# Mutating a nanobody against the sulfur reduction protein DsrE

The target, DsrE from a candidate division NC10 bacterium (possibly one domain of it): MGKQVTVLIRRPPLNSDKAAEGLRVAVGYTLAAGQRVTACFVGDGVYAAGPLQPAVVGAPELEKHLTTLKELGHRLVGDASAVRERPGLTLRPEVELLEPAEILDLLTVSDLVVPF

The starting binder, a nanobody: DVQLVESGGGLVQAGGSLRVSCAASGRSFSKYAFGWFRQAPGKEREFVAAISWVSGRTYYADSVKGRFTISRDSAKNTVYLQMNSLKPEDTAVYYCAADRFVSPSRASNPEYWKYWGQGTQVTVSS

Backbone model:
Amino acid sequence: MGKQVTVLIRRPPLNSDKAAEGLRVAVGYTLAAGQRVTACFVGDGVYAAGPLQPAVVGAPELEKHLTTLKELGHRLVGDASAVRERPGLTLRPEVELLEPAEILDLLTVSDLVVPF
Amino acid sequence: DVQLVESGGGLVQAGGSLRVSCAASGRSFSKYAFGWFRQAPGKEREFVAAISWVSGRTYYADSVKGRFTISRDSAKNTVYLQMNSLKPEDTAVYYCAADRFVSPSRASNPEYWKYWGQGTQVTVSS
Repeated sequence: MGKQVTVLIRRPPLNSDKAAEGLRVAVGYTLAAGQRVTACFVGDGVYAAGPLQPAVVGAPELEKHLTTLKELGHRLVGDASAVRERPGLTLRPEVELLEPAEILDLLTVSDLVVPF
Repeated sequence: DVQLVESGGGLVQAGGSLRVSCAASGRSFSKYAFGWFRQAPGKEREFVAAISWVSGRTYYADSVKGRFTISRDSAKNTVYLQMNSLKPEDTAVYYCAADRFVSPSRASNPEYWKYWGQGTQVTVSS
């Protein structure tokens, strides 16, 4: 029963609600007993794991889902290399920064990877 | 799920060596990272060493680096901690831990390890 599900967030929150949709789906996976869920932010998806600009459509919903995953004890991880490439970006403190090799390890041991 | 059983603890003189073992049972042993923690009386549980299955990377607490070696034998579903040059301050109950994924930067935090054994006592005499 202990499935490991990784929802991979690759798209930025601006100009699309795909990051919010991915996080909503991640929350949905937490409803099944024994699921361990990770939201993993890579590429431009790392912008969804930092402070949101006022113009971001769906920002309150996205922030609600981040809070829900944290409160339920699920994991939020971000690509440290992607953050280093984006000057001025600082991720939320609840997001673990992983190097690309660690992200590969995470994806490899996951039972399911759902990209957005 | 995985169940963990430690063995191999005992009494050893300072400067000596001891190997403790952690037998892991359950499905998907190959998908787990493994770690060793220890707890001396009156102290908090302290990280000792970890090994990632996927990358095979090993990590050690500074206090044991160079003296202890973590390894695994996937044919036997067993994780080992070889402890050399033992000191009285290494006296503790040694716990085996496992989790599907523990990031190297978070390995020292017991909260990130889901499965635990009951521990094995290691006592190092002067």

The site on the target combined a helical face (E102, D105, L106, T108, V109), strands (including R36, R75, E96 and L98) and loops (M1, G2, D111). The starting binder packed its CDR3 residue F101 among the target's R75, L98, E102, D105 and L106, while its K31, D99, R100 and R106 formed salt bridges. Numbering runs sequentially along each chain, not by an antibody scheme.

Every structure and outcome here was computed, not measured. Each mutant was made from the best design so far, the incumbent, and compared with it.

1. Carrying S103V and R106G in CDR3, the binder was predicted to bind about as readily as before. Its S103 had hydrogen-bonded to the target's E96, and its R106 had formed a salt bridge there. Valine packed against the target's L98 instead, while glycine made no lasting contact. New hydrophobic packing may have offset the polar losses, but the incumbent stayed.

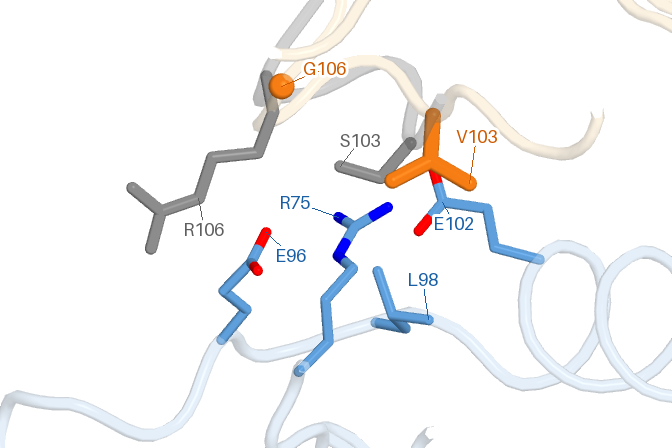
S103V and R106G with the target's R75, E96, L98 and E102; in the close-ups, old side chains are gray, new ones orange and target residues blue. Throughout, dashed lines are the polar contacts of just the one model drawn; the description keeps to bonds found in a majority of the models.

2. When the binder carried W53N in CDR2, its predicted affinity rose. The tryptophan had made no consistent contact, whereas asparagine rested against the target's V109. The smaller side chain perhaps let the loop settle closer to the helix. This mutant became the incumbent.

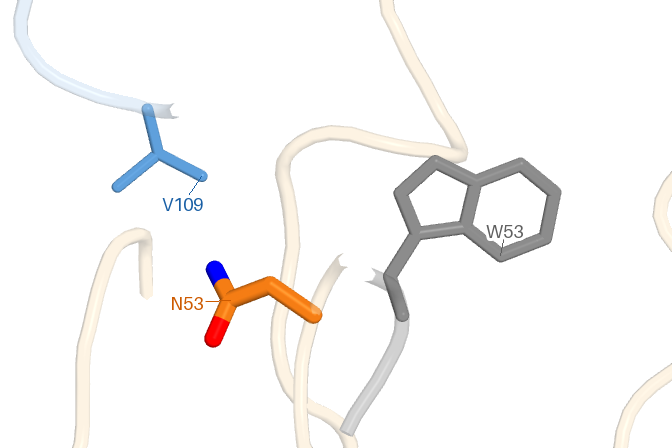
W53N with the target's V109.

3. For S105R in CDR3, predicted affinity was essentially unaltered. Serine had hydrogen-bonded to the target's E96. Arginine reached the backbone of the target's P93 and E94, and both packed on E96 and bonded to it through its own backbone. The binder's R106 lost its packing on E96, however, so the arginines may simply have traded roles. The mutation was not kept.

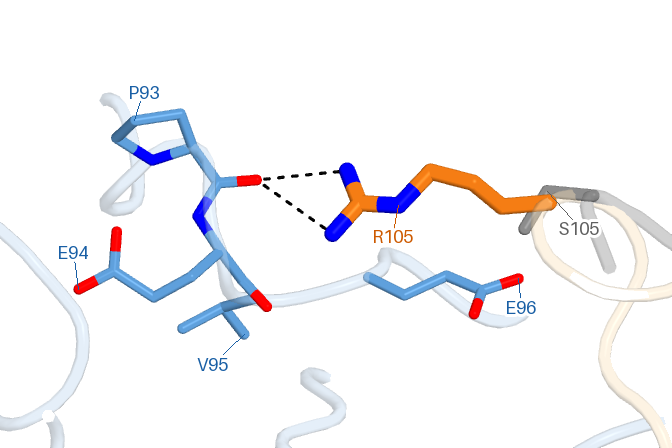
S105R with the target's P93, E94, V95 and E96.

4. Introducing S103Y in CDR3 sharply lowered predicted binding. Serine's hydrogen bond to the target's E96 gave way to a complex that could not be modelled with confidence. Since valine had been tolerated here alongside R106G, the likelier problem was the bulk of the ring rather than the lost bond. The incumbent stood.

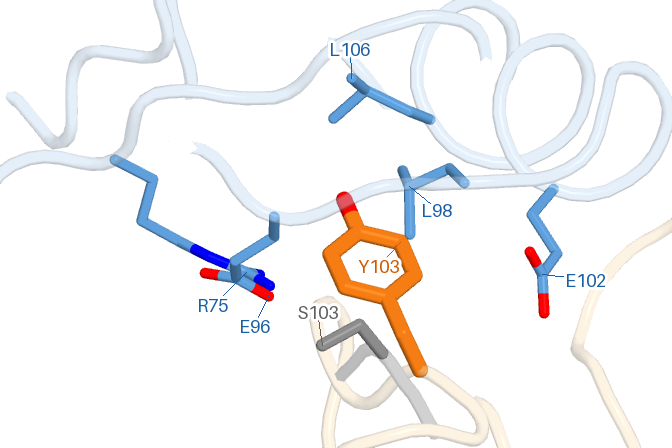
S103Y with the target's R75, E96, L98, E102 and L106.

5. Computed against the incumbent, the CDR3 pair D99G and K114Y was strongly negative for binding. The binder's D99 had formed a salt bridge with the target's R36, which K114 only grazed. The mutant had no reliable placement and was discarded. Losing the bridge was a plausible cause, although added loop flexibility or the new tyrosine could also have contributed.

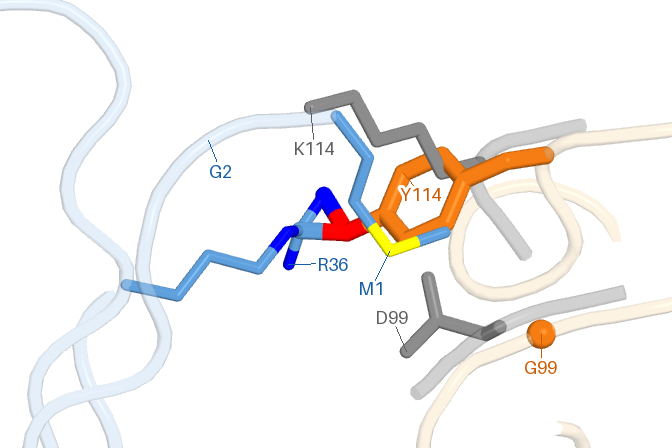
K114Y and D99G with the target's M1, G2 and R36.

6. Next to the incumbent, the CDR2 mutant R57G was predicted to bind worse. Arginine had formed a salt bridge with the target's E102, and with glycine the pose became uncertain. Glycine removes the charge and also loosens the backbone, so either might have mattered. It was not kept.

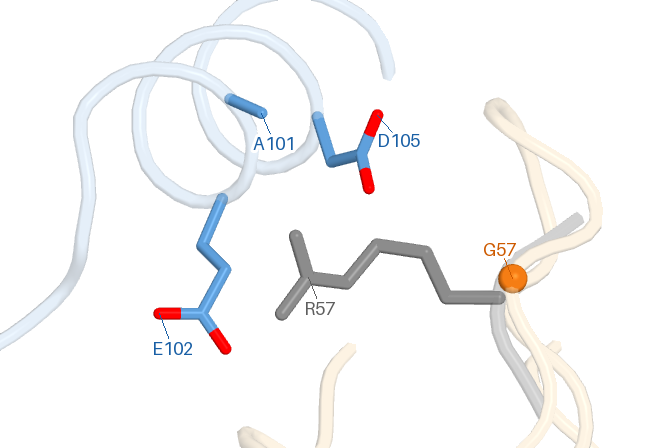
R57G with the target's A101, E102 and D105.

7. With V54P in CDR2, the binder was predicted to bind more readily. Valine had packed on the target's T108 in the incumbent; proline packed on both D105 and T108, although the binder's N53 lost touch with V109. The rigid ring may have held the loop in a shape suited to the helix. This mutant became the incumbent.

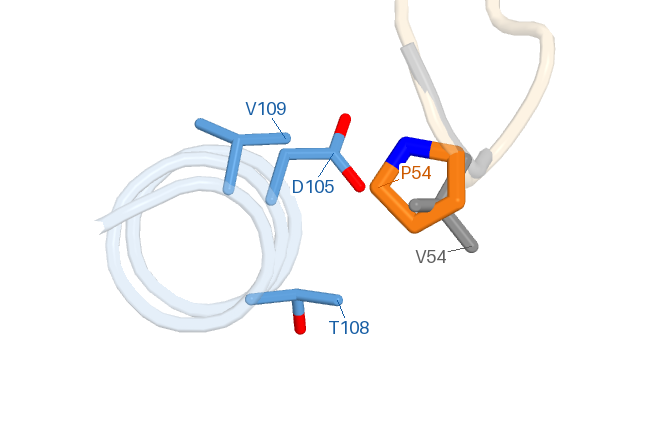
V54P with the target's D105, T108 and V109.

8. When the binder carried K31R in CDR1 and S55T in CDR2, its predicted affinity fell. Arginine kept lysine's salt bridge to the target's D111 and added a hydrogen bond to the backbone of V109. Threonine kept serine's hydrogen bonds to the target's D105 and added packing, while the binder's R106 stopped packing on E96. These mostly richer contacts did not explain the decline, and both mutations were dropped.

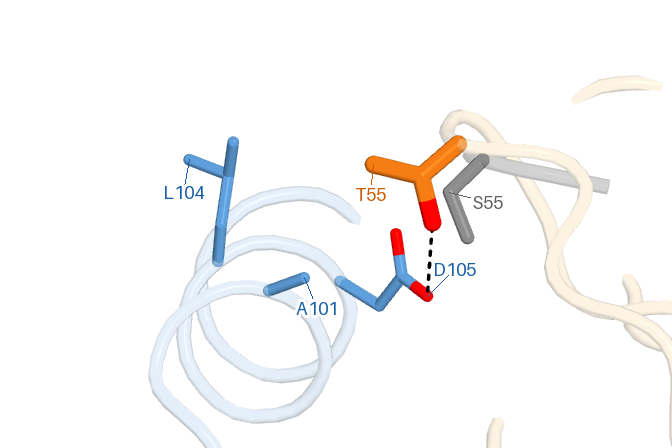
S55T with the target's A101, L104 and D105.

9. For Y32R in CDR1 with S55I in CDR2, predicted affinity was severely compromised. Tyrosine had made no stable contact, but serine had bonded to the target's D105 through both backbone and side chain. No trustworthy pose emerged. Isoleucine has no hydroxyl to offer an aspartate, which may have mattered, though the arginine could not be ruled out. The incumbent stayed.

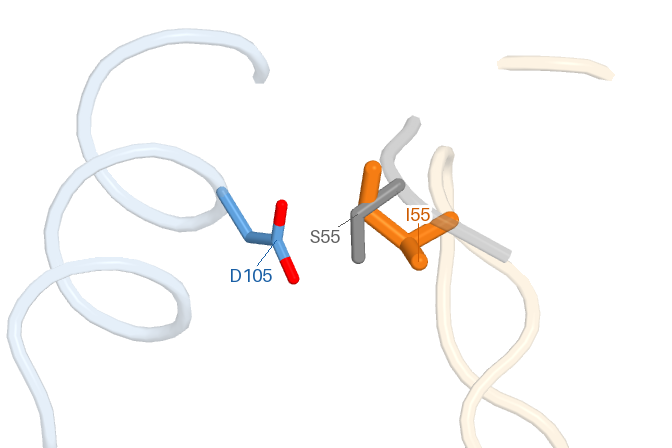
S55I with the target's D105.

10. Introducing P104R in CDR3 raised predicted binding. Proline had packed on the target's E102, and arginine hydrogen-bonded to it through the backbone. Proline lacks a backbone NH, so replacing it probably supplied a donor for this acidic residue; no salt bridge appeared. This mutant became the incumbent.

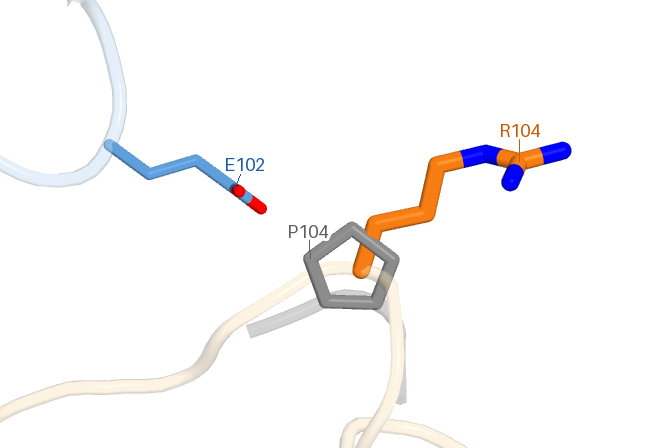
P104R with the target's E102.

11. The computed outcome for Y112N in CDR3 was flat for binding. Tyrosine had only brushed the target's R75, and asparagine made no lasting contact. Elsewhere, the binder's Y59 and S103 gained contacts with the target's E102, while R106 replaced K114 as the positive charge near the target's R36. The position seemed peripheral, and the mutation was not kept.

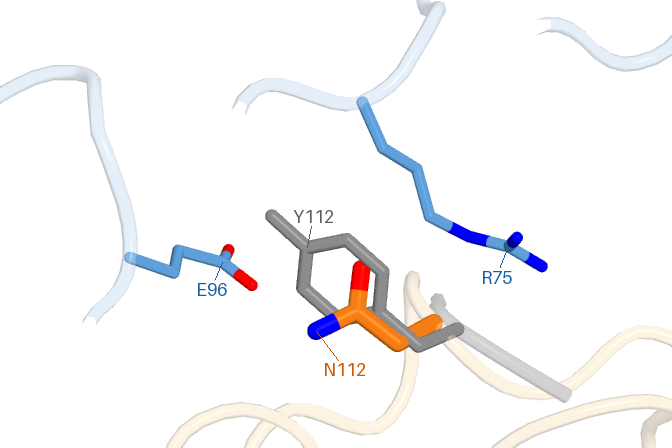
Y112N with the target's R75 and E96.

12. Beside the incumbent, the CDR2 mutant with P54L and R57E was predicted to bind worse. Leucine kept proline's packing on the target's T108 but met D105 through a backbone hydrogen bond instead. The binder's R57 by now only skimmed the target's A101, as did glutamate, and the binder's F101 lost its packing on R75. Either lost rigidity or an added acid near an acidic helix could have hurt. Both mutations were dropped.

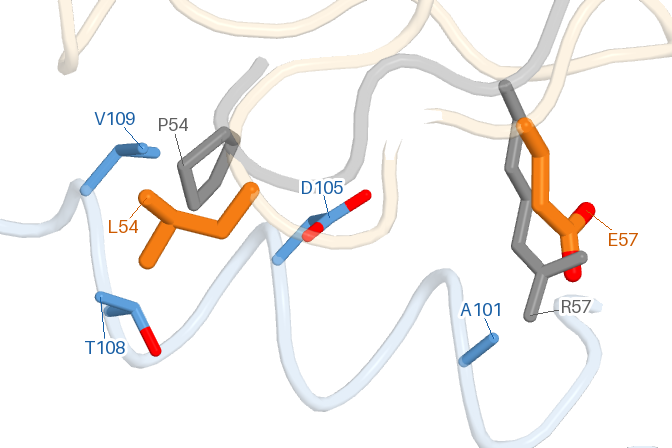
P54L and R57E with the target's A101, D105, T108 and V109.

13. With P54L alone, the binder was predicted to bind less readily. Leucine packed on the target's D105 and T108 as proline had, but the binder's neighboring S55 lost its backbone hydrogen bond to D105. Proline had now outperformed both valine and leucine, suggesting that loop shape counted for more than hydrophobic bulk. Proline stayed.

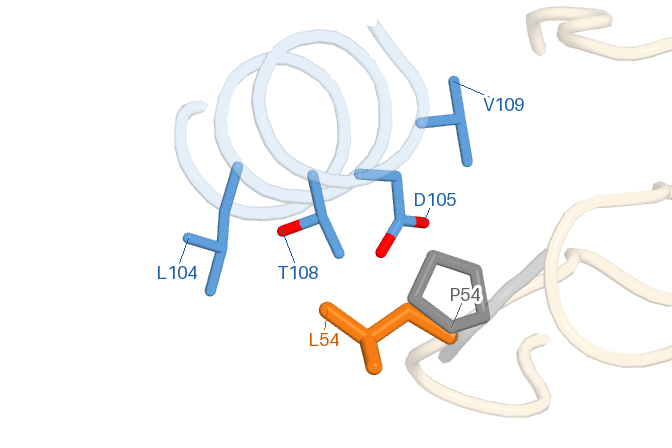
P54L with the target's L104, D105, T108 and V109.

14. When the binder carried D99E in CDR3, its predicted affinity held about steady. Glutamate preserved the salt bridge with the target's R36, although the binder's R100 lost packing on the target's Q4, and its S105 lost a hydrogen bond to E96. The longer acid apparently served as well, but aspartate was retained.

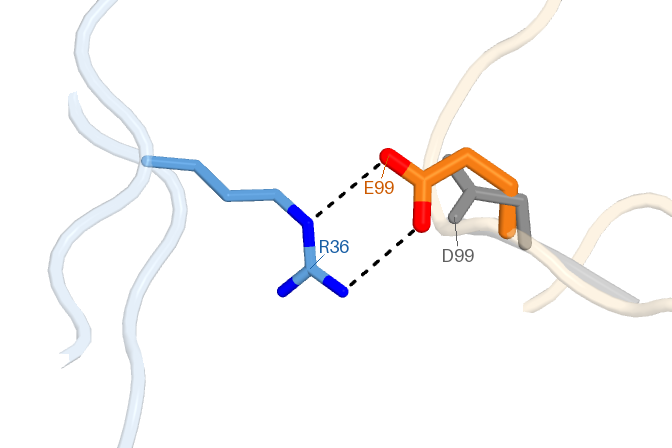
D99E with the target's R36.

15. For Y32L in CDR1 with R57Q in CDR2, predicted affinity improved. Leucine packed on the target's M1, where tyrosine had made no steady contact, and glutamine gave up arginine's faint touch on A101. The binder's K31 also packed on M1, its R100 bonded to the backbone of the target's G2, and its Y59 bonded to E102, while F101 lost packing on R75. Gathering around the methionine may have helped, but neither mutation was tested alone. Both entered the incumbent.

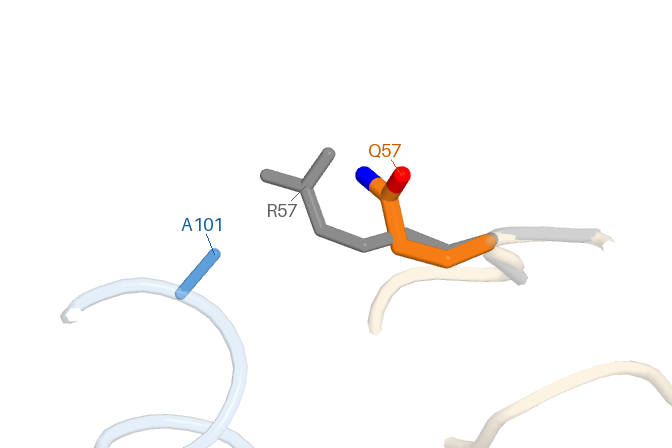
R57Q with the target's A101.

16. Introducing K114A in CDR3 left predicted binding intact. Lysine had lightly touched the target's G2 and R36, and alanine just grazed R36. Removing a positive charge near an arginine might have helped, but the contact was probably too marginal to matter. The incumbent stayed.

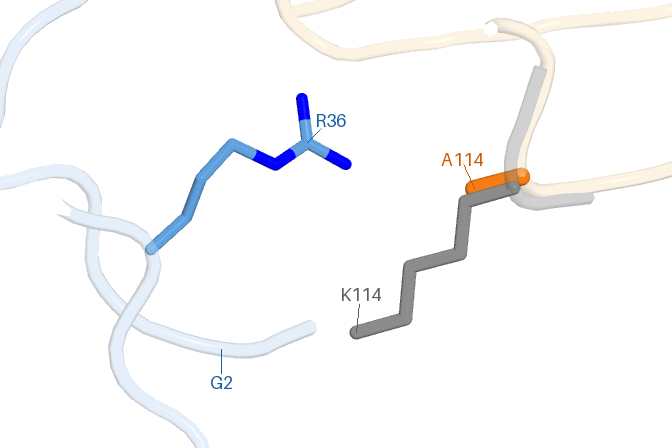
K114A with the target's G2 and R36.

17. The computed outcome for D99N in CDR3 was negative for binding. Asparagine, similar in size but neutral, lost the salt bridge with the target's R36. The binder's Y59 and R106 also lost contact with the target's E102 and R75, respectively. With glutamate tolerated, this pointed to charge as the requirement, and aspartate stayed.

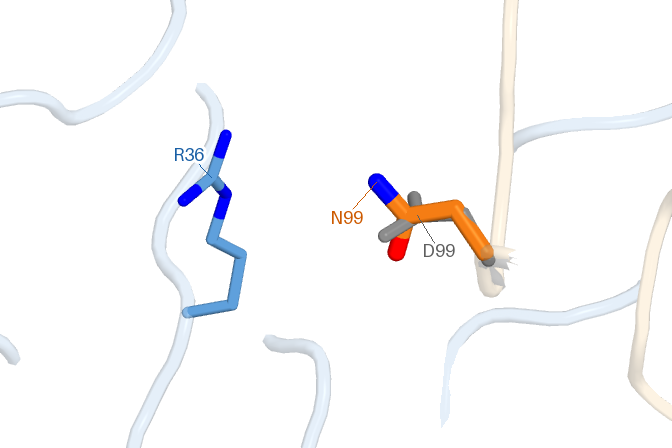
D99N with the target's R36.

18. Next to the incumbent, the CDR1 mutant K31F was predicted to bind about equally well. Lysine and phenylalanine both packed on the target's M1, so either a hydrocarbon stem or a ring seemed to suffice. The binder's F101 regained contacts with the target's R75, while R106 lost its own and Y59 lost its bond to E102. The mutation was not kept.

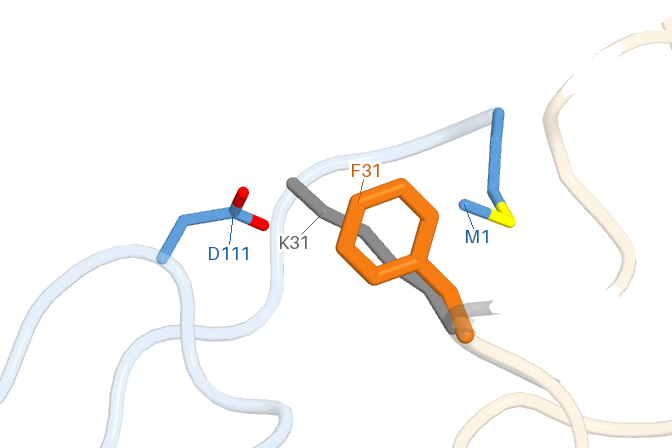
K31F with the target's M1 and D111.

The best design overall was mutant 15, carrying Y32L, W53N, V54P, R57Q and P104R. It was predicted to bind far better than the starting nanobody, with a moderately confident interface.

Its sequence: DVQLVESGGGLVQAGGSLRVSCAASGRSFSKLAFGWFRQAPGKEREFVAAISNPSGQTYYADSVKGRFTISRDSAKNTVYLQMNSLKPEDTAVYYCAADRFVSRSRASNPEYWKYWGQGTQVTVSS

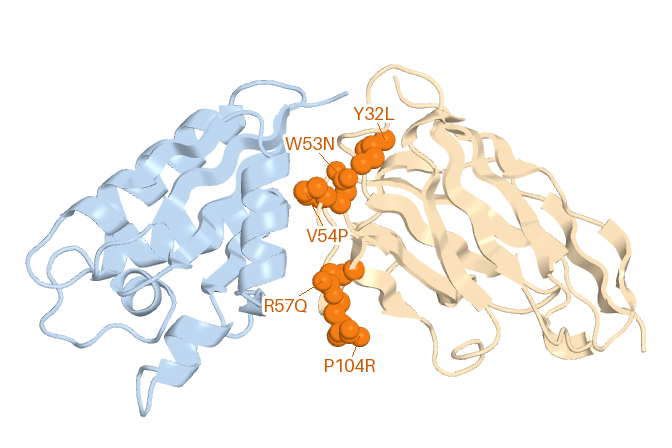
The whole final complex, with the target pale blue, the binder pale orange and the side chains that differ from the start as orange spheres.

Against this target, the predictions favored an acid at binder position 99 facing the target's R36. Along the target's helix, they favored proline at binder position 54 against D105 and T108, serine at 55 bonding to D105, asparagine over tryptophan at 53, and arginine at 104, whose backbone bonded to E102. Leucine at binder position 32, against the target's M1, was favored together with glutamine at 57.

The binder's aromatic F101, among the target's L98, E102, D105 and L106, and its basic R100, paired with D111, were central in the models but never mutated. Its S103, S105 and R106 met the target's E96, though those contacts appeared replaceable, and changes at 112 and 114 made little difference.

The predictions argued against neutralizing binder position 99, a bulky ring at 103, leucine at 54 and glycine at 57. Both mutants that replaced S55 also fared worse, although each carried a second mutation. Extra contacts alone did not reliably improve predicted binding.